Biochemist: The target is a bacterial TdeIII family type II restriction endonuclease: MNAEYRGLIANEFRNCVQGTIDRITRNEQTYRPFHTALLSEDVIFWSAFERSFSTSFGQRVIEELARLVALANGADDAAKQRETYIKIDEAVNNAIHNHIQELRDNVCQERDWDTTVQKISAIPNTGKTRTIRVISDLWWHKNGQDNFISLKTVKPNIDQTAVAKEDCLHLAFGVKNCNVYFGLPYNPFGEKRELYNFHPPMGIFDFRHDPVVLIGRDMWDTIGGVGCYDELLEIASQVGKETRESIRGLR

The starting nanobody is: QLQLVESGGGLVQPGGSLRLSCEASGFEFPPDLMWWYRQAPGKQRELVAFIGYYSGIKYADSVKGRFTISRDNAKNTVYLQMNSLRPEDTAIYYCVTRETWSGRGEEYWGKGTPVTVSS

The predicted pose of the binder on its target:
């Protein structure tokens, strides 16, 4: 990506770390007498630092980074928390809802995306439609297509994953000529897709075969083009040279 | 029902300026993706500028630094400020939109506004 986008991304990383430092320095205290009595002050401090960082990074920063790399890769436009107003046949909507509920209740064992879309596509339309508002964590328009991704932390619970798949199915049936994705910003078990081993979301999507499931490199390179993930890690490493010194000075 | 109305075209001398406007009316949702295209006699239609609802802006290489696209969403209007005009900018300028709010992906074209750059 060009120098302008690299600079914006570096600033997002830098601001995330500085924001964490600022929050920890303000010392908005929680009284935790058992933790203080049983654990060292350093353990409590650095644990709080990491949690504060991870919350901000996993929520706000990931979405903004994804928006920036979409634009850097030539998207016409991109937006976070983007609303789409689809019209969907009531029979199709009911089939989507029932499928998601059956997966959540562990009644249905068939979670394969292509099979699910094929089954729902075969449902005769009633002719009666309803309007559904879908909020996507990121939308981008490129090459005449709308692209939608649900961006989650790397260990989402079953409810978060179920909502995301329902949104993906709604968009797939409601938006002409689109791509839908479920994205995790990295694989906490290693770089290979098959190493992913956090089970709750695996009951909703087929993490091994579903084309809509993007983990780590697959997510970033789909949004920002081939090499995007490695470039983000390089930028993060360069920013880290300065931010690690600031962090060391806190204690 | 659905209309894009271009205005602001005309005759101007080389080095002059014009400001084109494109006002949208009758749309269920605000126009989001907006393009200016131009077509000179005997030439293929070409992209001039693009503006997205959120943050996207693009220009053709031939107009970079001379033309500026902007929008006023309260007025459902997109503008093309054309400075340092050259004879080769002579064309009919079309405003185009594609809405993406509903998922239908329909494209709408204005009737065009002529721009002539000559001494």
């Amino acid at each position: 990506m060009n120098a302008e986008y690299r600079g914006l991304i570096a600033n997002e990383f830098r601001n995330c770390v500085q924001g964490t430092i600022d929050r920890i320095t303000r010392n908005e205290q929680t009284y935790r007498p058992f933790h203080t009595a049983l654990l060292s002050e350093d353990v409590i401090f650095w644990s709080a630092f990491e949690r504060s960082f991870s919350t901000s990074f996993g929520q706000r920063v990931i979405e903004e980074l994804a928006r920036l790399v979409a634009l850097a890769n030539g998207a016409d436009d991109a937006a976070k928390q983007r609303e789409t107003y689809i019209k969907i046949d009531e029979a199709v909507n009911n089939a989507i809802h029932n499928h998601i509920q059956e997966l959540r209740d562990n009644v249905c064992q068939e979670r394969d995306w292509d099979t699910t879309v094929q089954k729902i596509s075969a449902i005769p339309n009633t002719g009666k439609t309803r309007t559904i508002r879908v909020i996507s964590d990121l939308w981008w328009h490129k090459n005449g297509q709308d692209n939608f991704i649900s961006l989650k932390t790397v260990k989402p619970n079953i409810d978060q994953t179920a909502v995301a798949k329902e949104d993906c199915l709604h968009l797939a049936f409601g938006v002409k000529n689109c791509n839908v994705y479920f994205g995790l910003p990295y694989n906490p078990f290693g770089e290979k897709r098959e190493l992913y081993n956090f089970h709750p979301p695996m009951g909703i999507f087929d993490f091994r075969h579903d084309p809509v499931v993007l983990i780590g490199r697959d997510m970033w390179d789909t949004i920002g083009g081939v090499g995007c993930y490695d470039e983000l890690l390089e930028i993060a490493s360069q920013v880290g040279k300065e931010t690690r010194e600031s962090i060391r000075g806190l204690r | 029902q659905l209309q894009l109305v271009e205005s602001g075209g005309g005759l101007v001398q080389p080095g002059g300026s014009l400001r084109l406007s494109c006002e949208a009316s009758g749309f269920e949702f605000p126009p989001d993706l907006m393009w200016w295209y131009r077509q000179a006699p005997g030439k293929q239609r070409e992209l001039v500028a693009f503006i997205g609802y959120y943050s996207g802006i693009k220009y053709a290489d031939s107009v970079k630094g001379r033309f500026t696209i902007s929008r006023d969403n309260a007025k459902n209007t997109v503008y093309l400020q054309m400075n340092s005009l050259r004879p080769e900018d002579t064309a009919i300028y079309y405003c185009v939109t594609r809405e993406t709010w509903s998922g239908r992906g329909e494209e709408y074209w204005g009737k065009g506004t002529p721009v002539t750059v000559s001494s």

Structural biologist: All structures and outcomes here are predicted rather than measured, and real binding may differ.

Biochemist: Does the nanobody's G56N variant outperform the starting template at binding?

Structural biologist: No, it is predicted to underperform badly. Gly56, in CDR2, makes a backbone hydrogen bond to target Asp77, and with asparagine there is no reliably placed complex. This spot may need glycine's small size or backbone freedom.

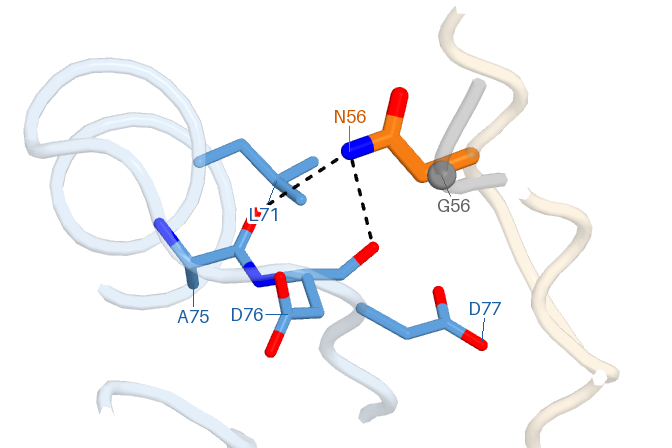
G56N beside target Leu71, Asp76 and Asp77, with the old residue gray, the new one orange and the target's residues blue. In every panel, a dashed line is a polar contact in that particular model; the discussion ignores those that don't recur across predictions.

Biochemist: Would G56K be considered an affinity-maturing replacement?

Structural biologist: No, predicted affinity erodes sharply. Lysine might seem suited to the target's acidic Asp76 and Asp77, yet no convincing binding mode emerges. Charge apparently cannot make up for losing glycine, so the template stands.

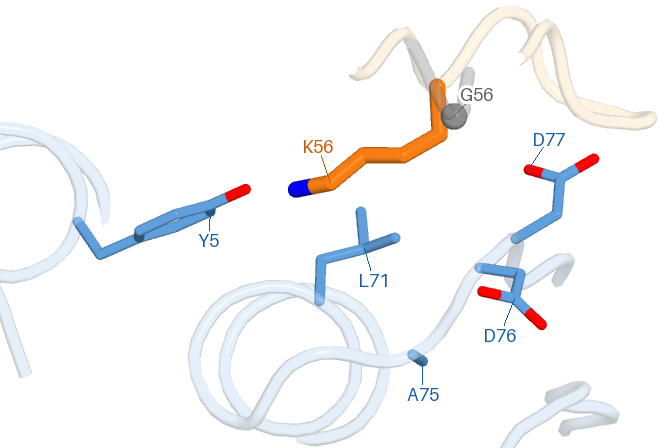
G56K overlaid on the template's pose, near target Leu71, Asp76 and Asp77.

Biochemist: Does R98W/T100E render the nanobody less effective at binding?

Structural biologist: Yes, far less effective in the prediction, with no dependable docking. In the template's CDR3, Arg98 hydrogen-bonds to the backbone of target Gly144, while Thr100 hydrogen-bonds to target Arg82 and rests against Asp146. Removing a positive charge and adding a negative one near that aspartate may be unfavorable, but neither replacement can be blamed alone.

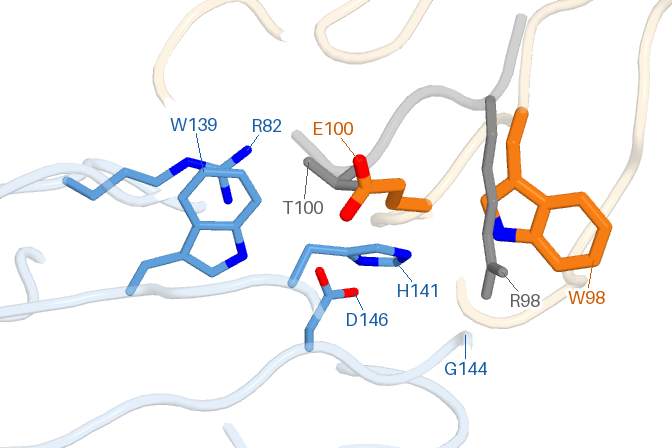
R98W/T100E overlaid on the template's pose, near target Arg82, Gly144 and Asp146.

Biochemist: Is K58V an upgrade over the template?

Structural biologist: No, it's a large predicted downgrade. Lys58, in CDR2, forms a salt bridge with target Asp76 and a hydrogen bond to the backbone of target Gly74. Short, nonpolar valine can supply neither, which probably explains why the nanobody's placement becomes uncertain.

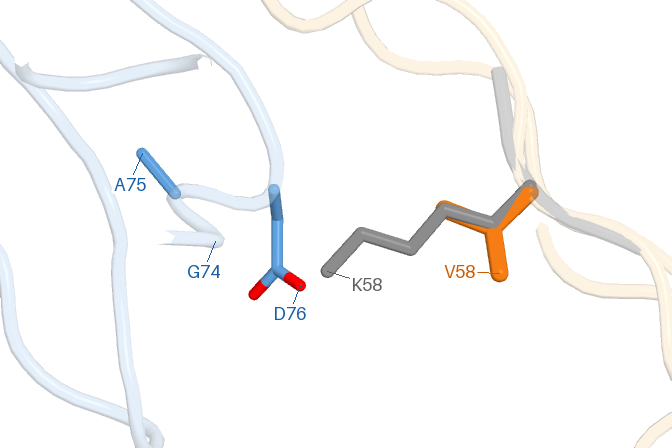
K58V overlaid on the template's pose, beside target Gly74, Ala75 and Asp76.

Biochemist: Does the Y54L variant outperform the template?

Structural biologist: No, it is expected to bind far worse, and its orientation is unresolved. Tyr54, in CDR2, lies against target Asp77, Ala79, Arg82 and Trp139, and makes a backbone hydrogen bond to that aspartate. Leucine is hydrophobic, but presumably cannot cover this patch as a broad aromatic ring does.

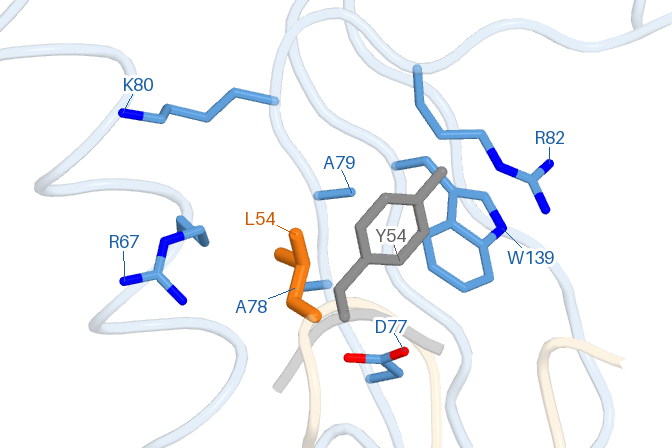
Y54L overlaid on the template's pose, among target Asp77, Ala79, Arg82 and Trp139.

Biochemist: Would K58H mature affinity?

Structural biologist: No, computed affinity falls steeply, with no trustworthy complex. Histidine can hydrogen-bond, but it is shorter than lysine and mostly neutral. Together with valine, it suggests that engaging target Gly74 and Asp76 takes length and positive charge. The starting design remains the template.

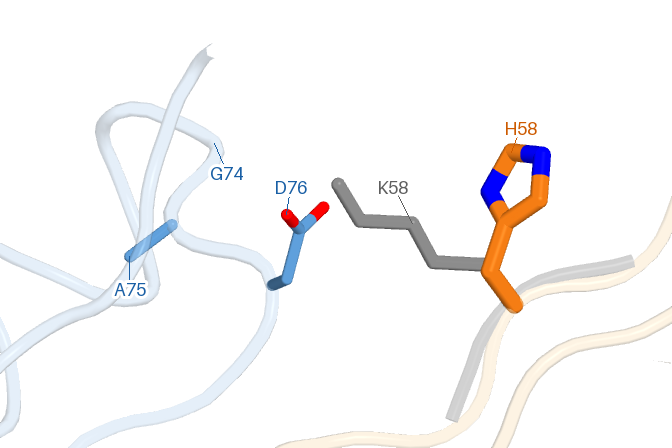
K58H overlaid on the template's pose, beside target Gly74, Ala75 and Asp76.

Biochemist: Does T100W make the nanobody less effective at binding?

Structural biologist: No, it is predicted to be more effective, and becomes the template. Tryptophan packs against target Arg82, giving up threonine's hydrogen bonds to it and the contact with target Asp146. Binder Arg98 trades its bond to target Gly144 for a salt bridge with Asp146, though it also nears the like-charged Arg82. Binder Ser55 loses its hydrogen bond to target Arg67, and binder Trp101 no longer leans on Arg82. The new packing and salt bridge may outweigh those costs.

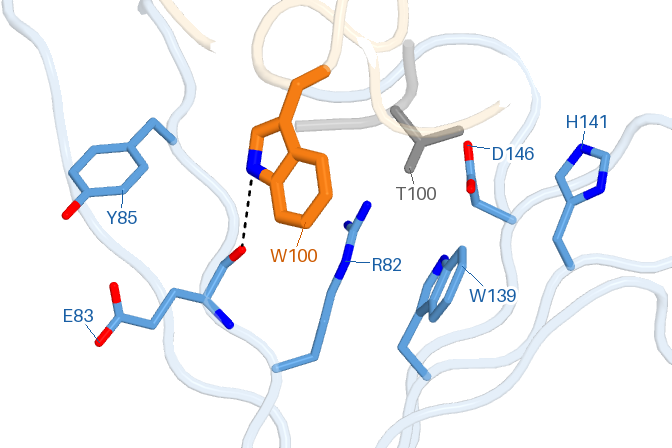
T100W among target Arg82, Trp139, His141 and Asp146.

Biochemist: Is P31V an upgrade over this template?

Structural biologist: No, it's a sideways move in predicted binding. Neither proline nor valine at this CDR1 position keeps a consistent contact with the target, and the replacement is not carried forward from this round.

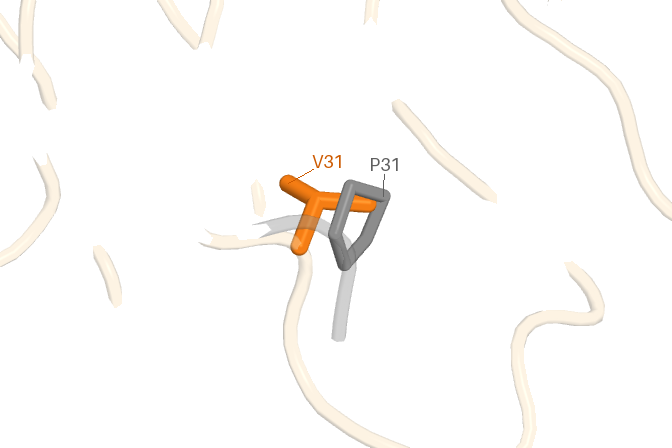
P31V, with no target residue close enough to be drawn.

Biochemist: Does the R98K variant outperform the template?

Structural biologist: No, it underperforms severely in the prediction. Binder Arg98 pairs with target Asp146 here, and although lysine keeps the charge, the nanobody finds no clear seat. I infer that arginine's reach or its flat, hydrogen-bonding guanidinium group matters too.

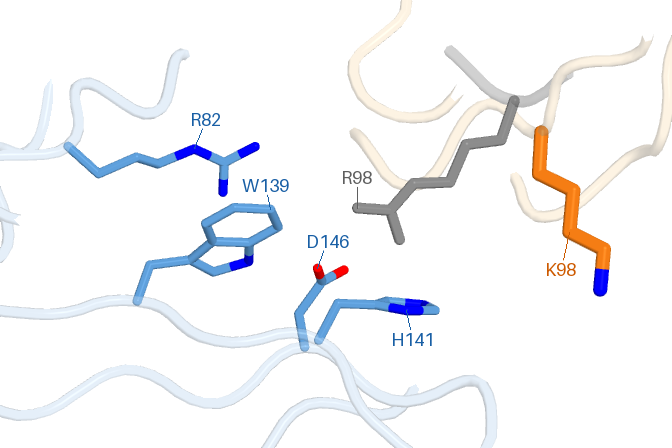
R98K near target Arg82, Trp139, His141 and Asp146.

Biochemist: Would W100T/S102T count as affinity-maturing?

Structural biologist: Yes, it matures predicted affinity and becomes the template. The restored Thr100 hydrogen-bonds to target Arg82 again and nestles against target Trp139 and Asp146. Binder Trp101 gains packing with Arg82 and a backbone-to-backbone hydrogen bond with target Tyr85, and binder Ser55 recovers its bond to target Arg67. Binder Arg98 loses both its salt bridge and its closeness to Arg82.

Biochemist: Can the two replacements be separated?

Structural biologist: Indirectly. This design differs from the start only by S102T, yet beats a variant that already beat the start, so Thr102 appears useful. Its own contacts explain little: serine grazes target Tyr85 and Gly174, and threonine adds only a brush with Ile86. Its branched side chain might steady CDR3.

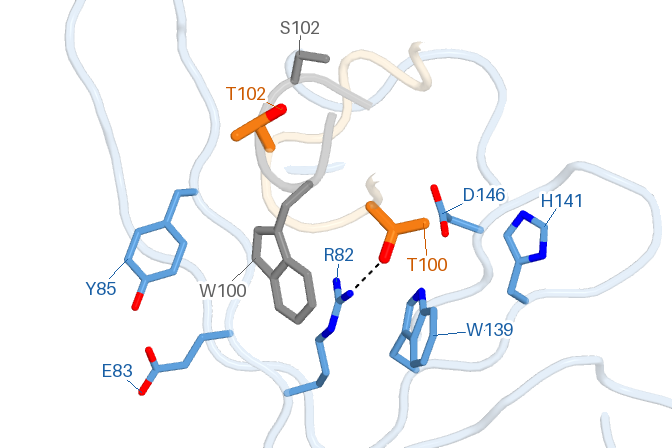
W100T/S102T near target Arg82, Tyr85, Trp139 and Asp146.

Biochemist: Does G103Y render the nanobody less effective?

Structural biologist: Yes, modelled binding is far weaker, so glycine stays. Gly103, in CDR3, shares a backbone-to-backbone hydrogen bond with target Lys176. Tyrosine leaves the complex poorly defined, perhaps because its bulk prevents that close approach.

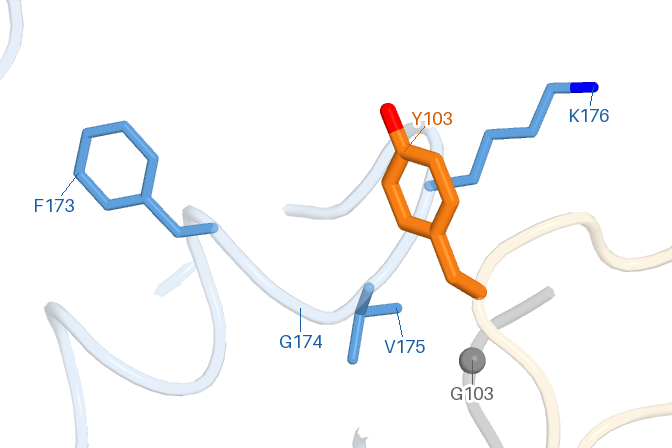
G103Y overlaid on the template's pose, beside target Gly174, Val175 and Lys176.

Biochemist: Is G52S an upgrade for binding?

Structural biologist: No, it's a major predicted downgrade, without a credible docked arrangement. Gly52 only skims target Asp77, so lost contact is an unlikely explanation. Even a small side chain may disturb the adjoining CDR2 stretch that holds this aspartate.

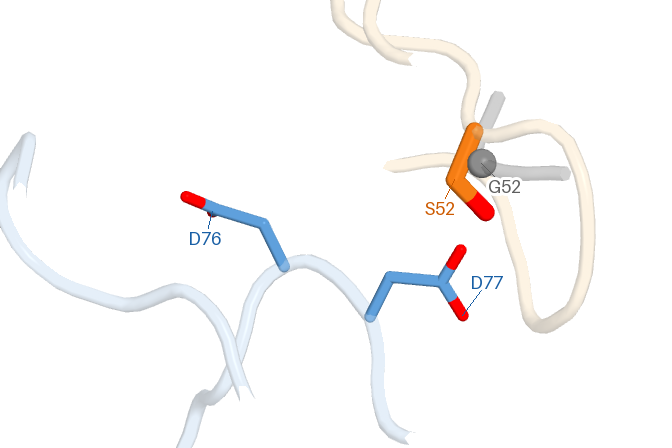
G52S beside target Asp76 and Asp77.

Biochemist: Does P31V, made on the current template, outperform it?

Structural biologist: Yes, it is predicted to outperform, and becomes the new template. Again neither residue contacts the target steadily, so contacts don't explain the gain. An effect on CDR1 shape is possible. Since the same replacement is neutral alongside binder Trp100 and Ser102, its value seems to depend on the surrounding sequence.

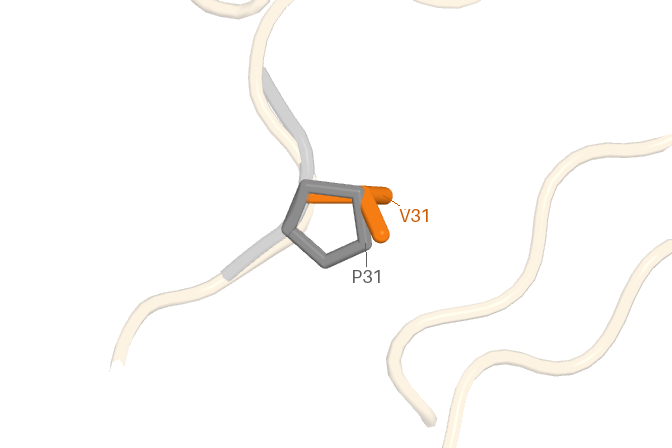
P31V, with no target residue within drawing range.

Biochemist: Would G56E/R98E be an affinity-maturing change?

Structural biologist: No, expected affinity erodes heavily, and the nanobody has no well-supported position. In the template, Gly56 bonds to target Asp77 and Arg98 to the backbone of target Gly144. Glutamates could be repelled by target Asp76, Asp77 and Asp146, though this round cannot apportion the damage, and both positions also reject nonacidic replacements.

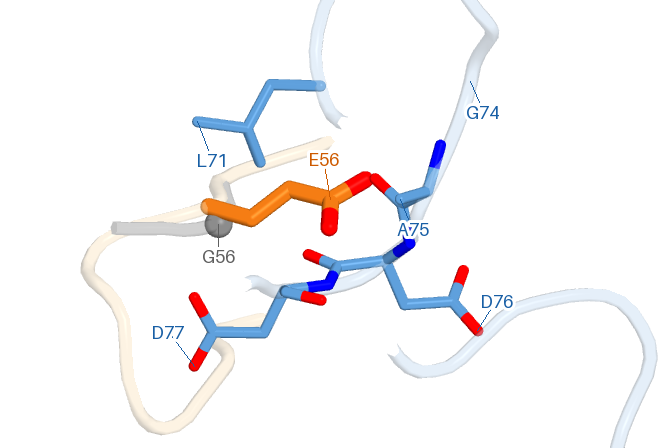
G56E overlaid on the template's pose, near target Leu71, Asp76 and Asp77.

Biochemist: Does R104T leave the nanobody less effective at binding?

Structural biologist: No, it is predicted to be about equally effective, and the template keeps arginine. Either residue at this CDR3 position makes only glancing contact with target Lys176, so there is probably little to gain or lose.

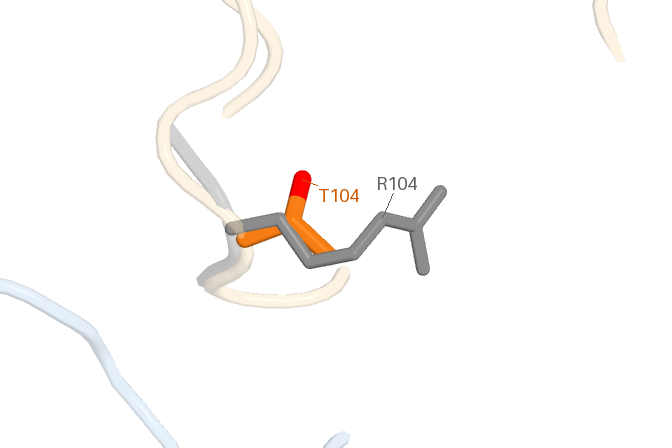
R104T, with no target residue near enough to be shown.

Biochemist: Which design ranks best overall?

Structural biologist: The P31V/S102T variant of the starting nanobody: QLQLVESGGGLVQPGGSLRLSCEASGFEFPVDLMWWYRQAPGKQRELVAFIGYYSGIKYADSVKGRFTISRDNAKNTVYLQMNSLRPEDTAIYYCVTRETWTGRGEEYWGKGTPVTVSS

Its predicted binding is far better than the start's, with moderate confidence in the modelled interface.

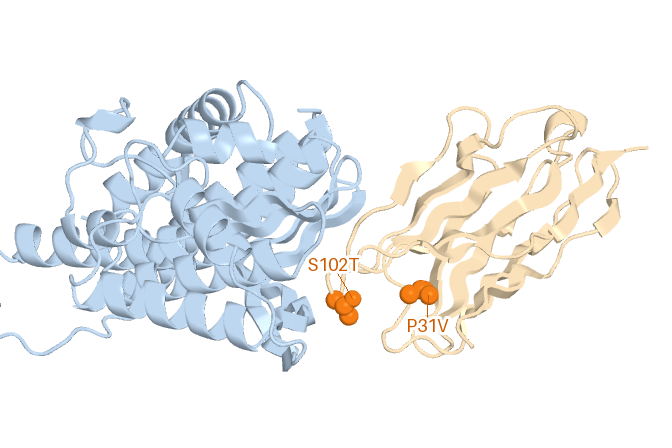
The final complex, with the target pale blue, the binder pale orange and the P31V/S102T side chains as orange spheres.

Biochemist: So what does this target want from a binder?

Structural biologist: The predictions favor a CDR2 that holds target Asp77 through backbone hydrogen bonds from positions 53 to 56, with glycines at 52 and 56. They favor aromatic Tyr54 against target Arg82 and Trp139, and long, positive Lys58 against target Asp76.

In CDR3, they favor Arg98 near target Gly144 and Asp146, and Gly103 against the backbone of target Lys176. Position 100 can engage target Arg82 through tryptophan packing or threonine hydrogen bonds, but the best combination has threonines at 100 and 102, plus Val31 in CDR1. Binder Phe29, Asp32, Leu33, Phe50 and Trp101 also make contacts, though no replacement tests them.

The predictions argue against adding side chains at those three glycines, trading the ring at 54 for leucine, shortening and neutralizing Lys58, or replacing Arg98, even with lysine.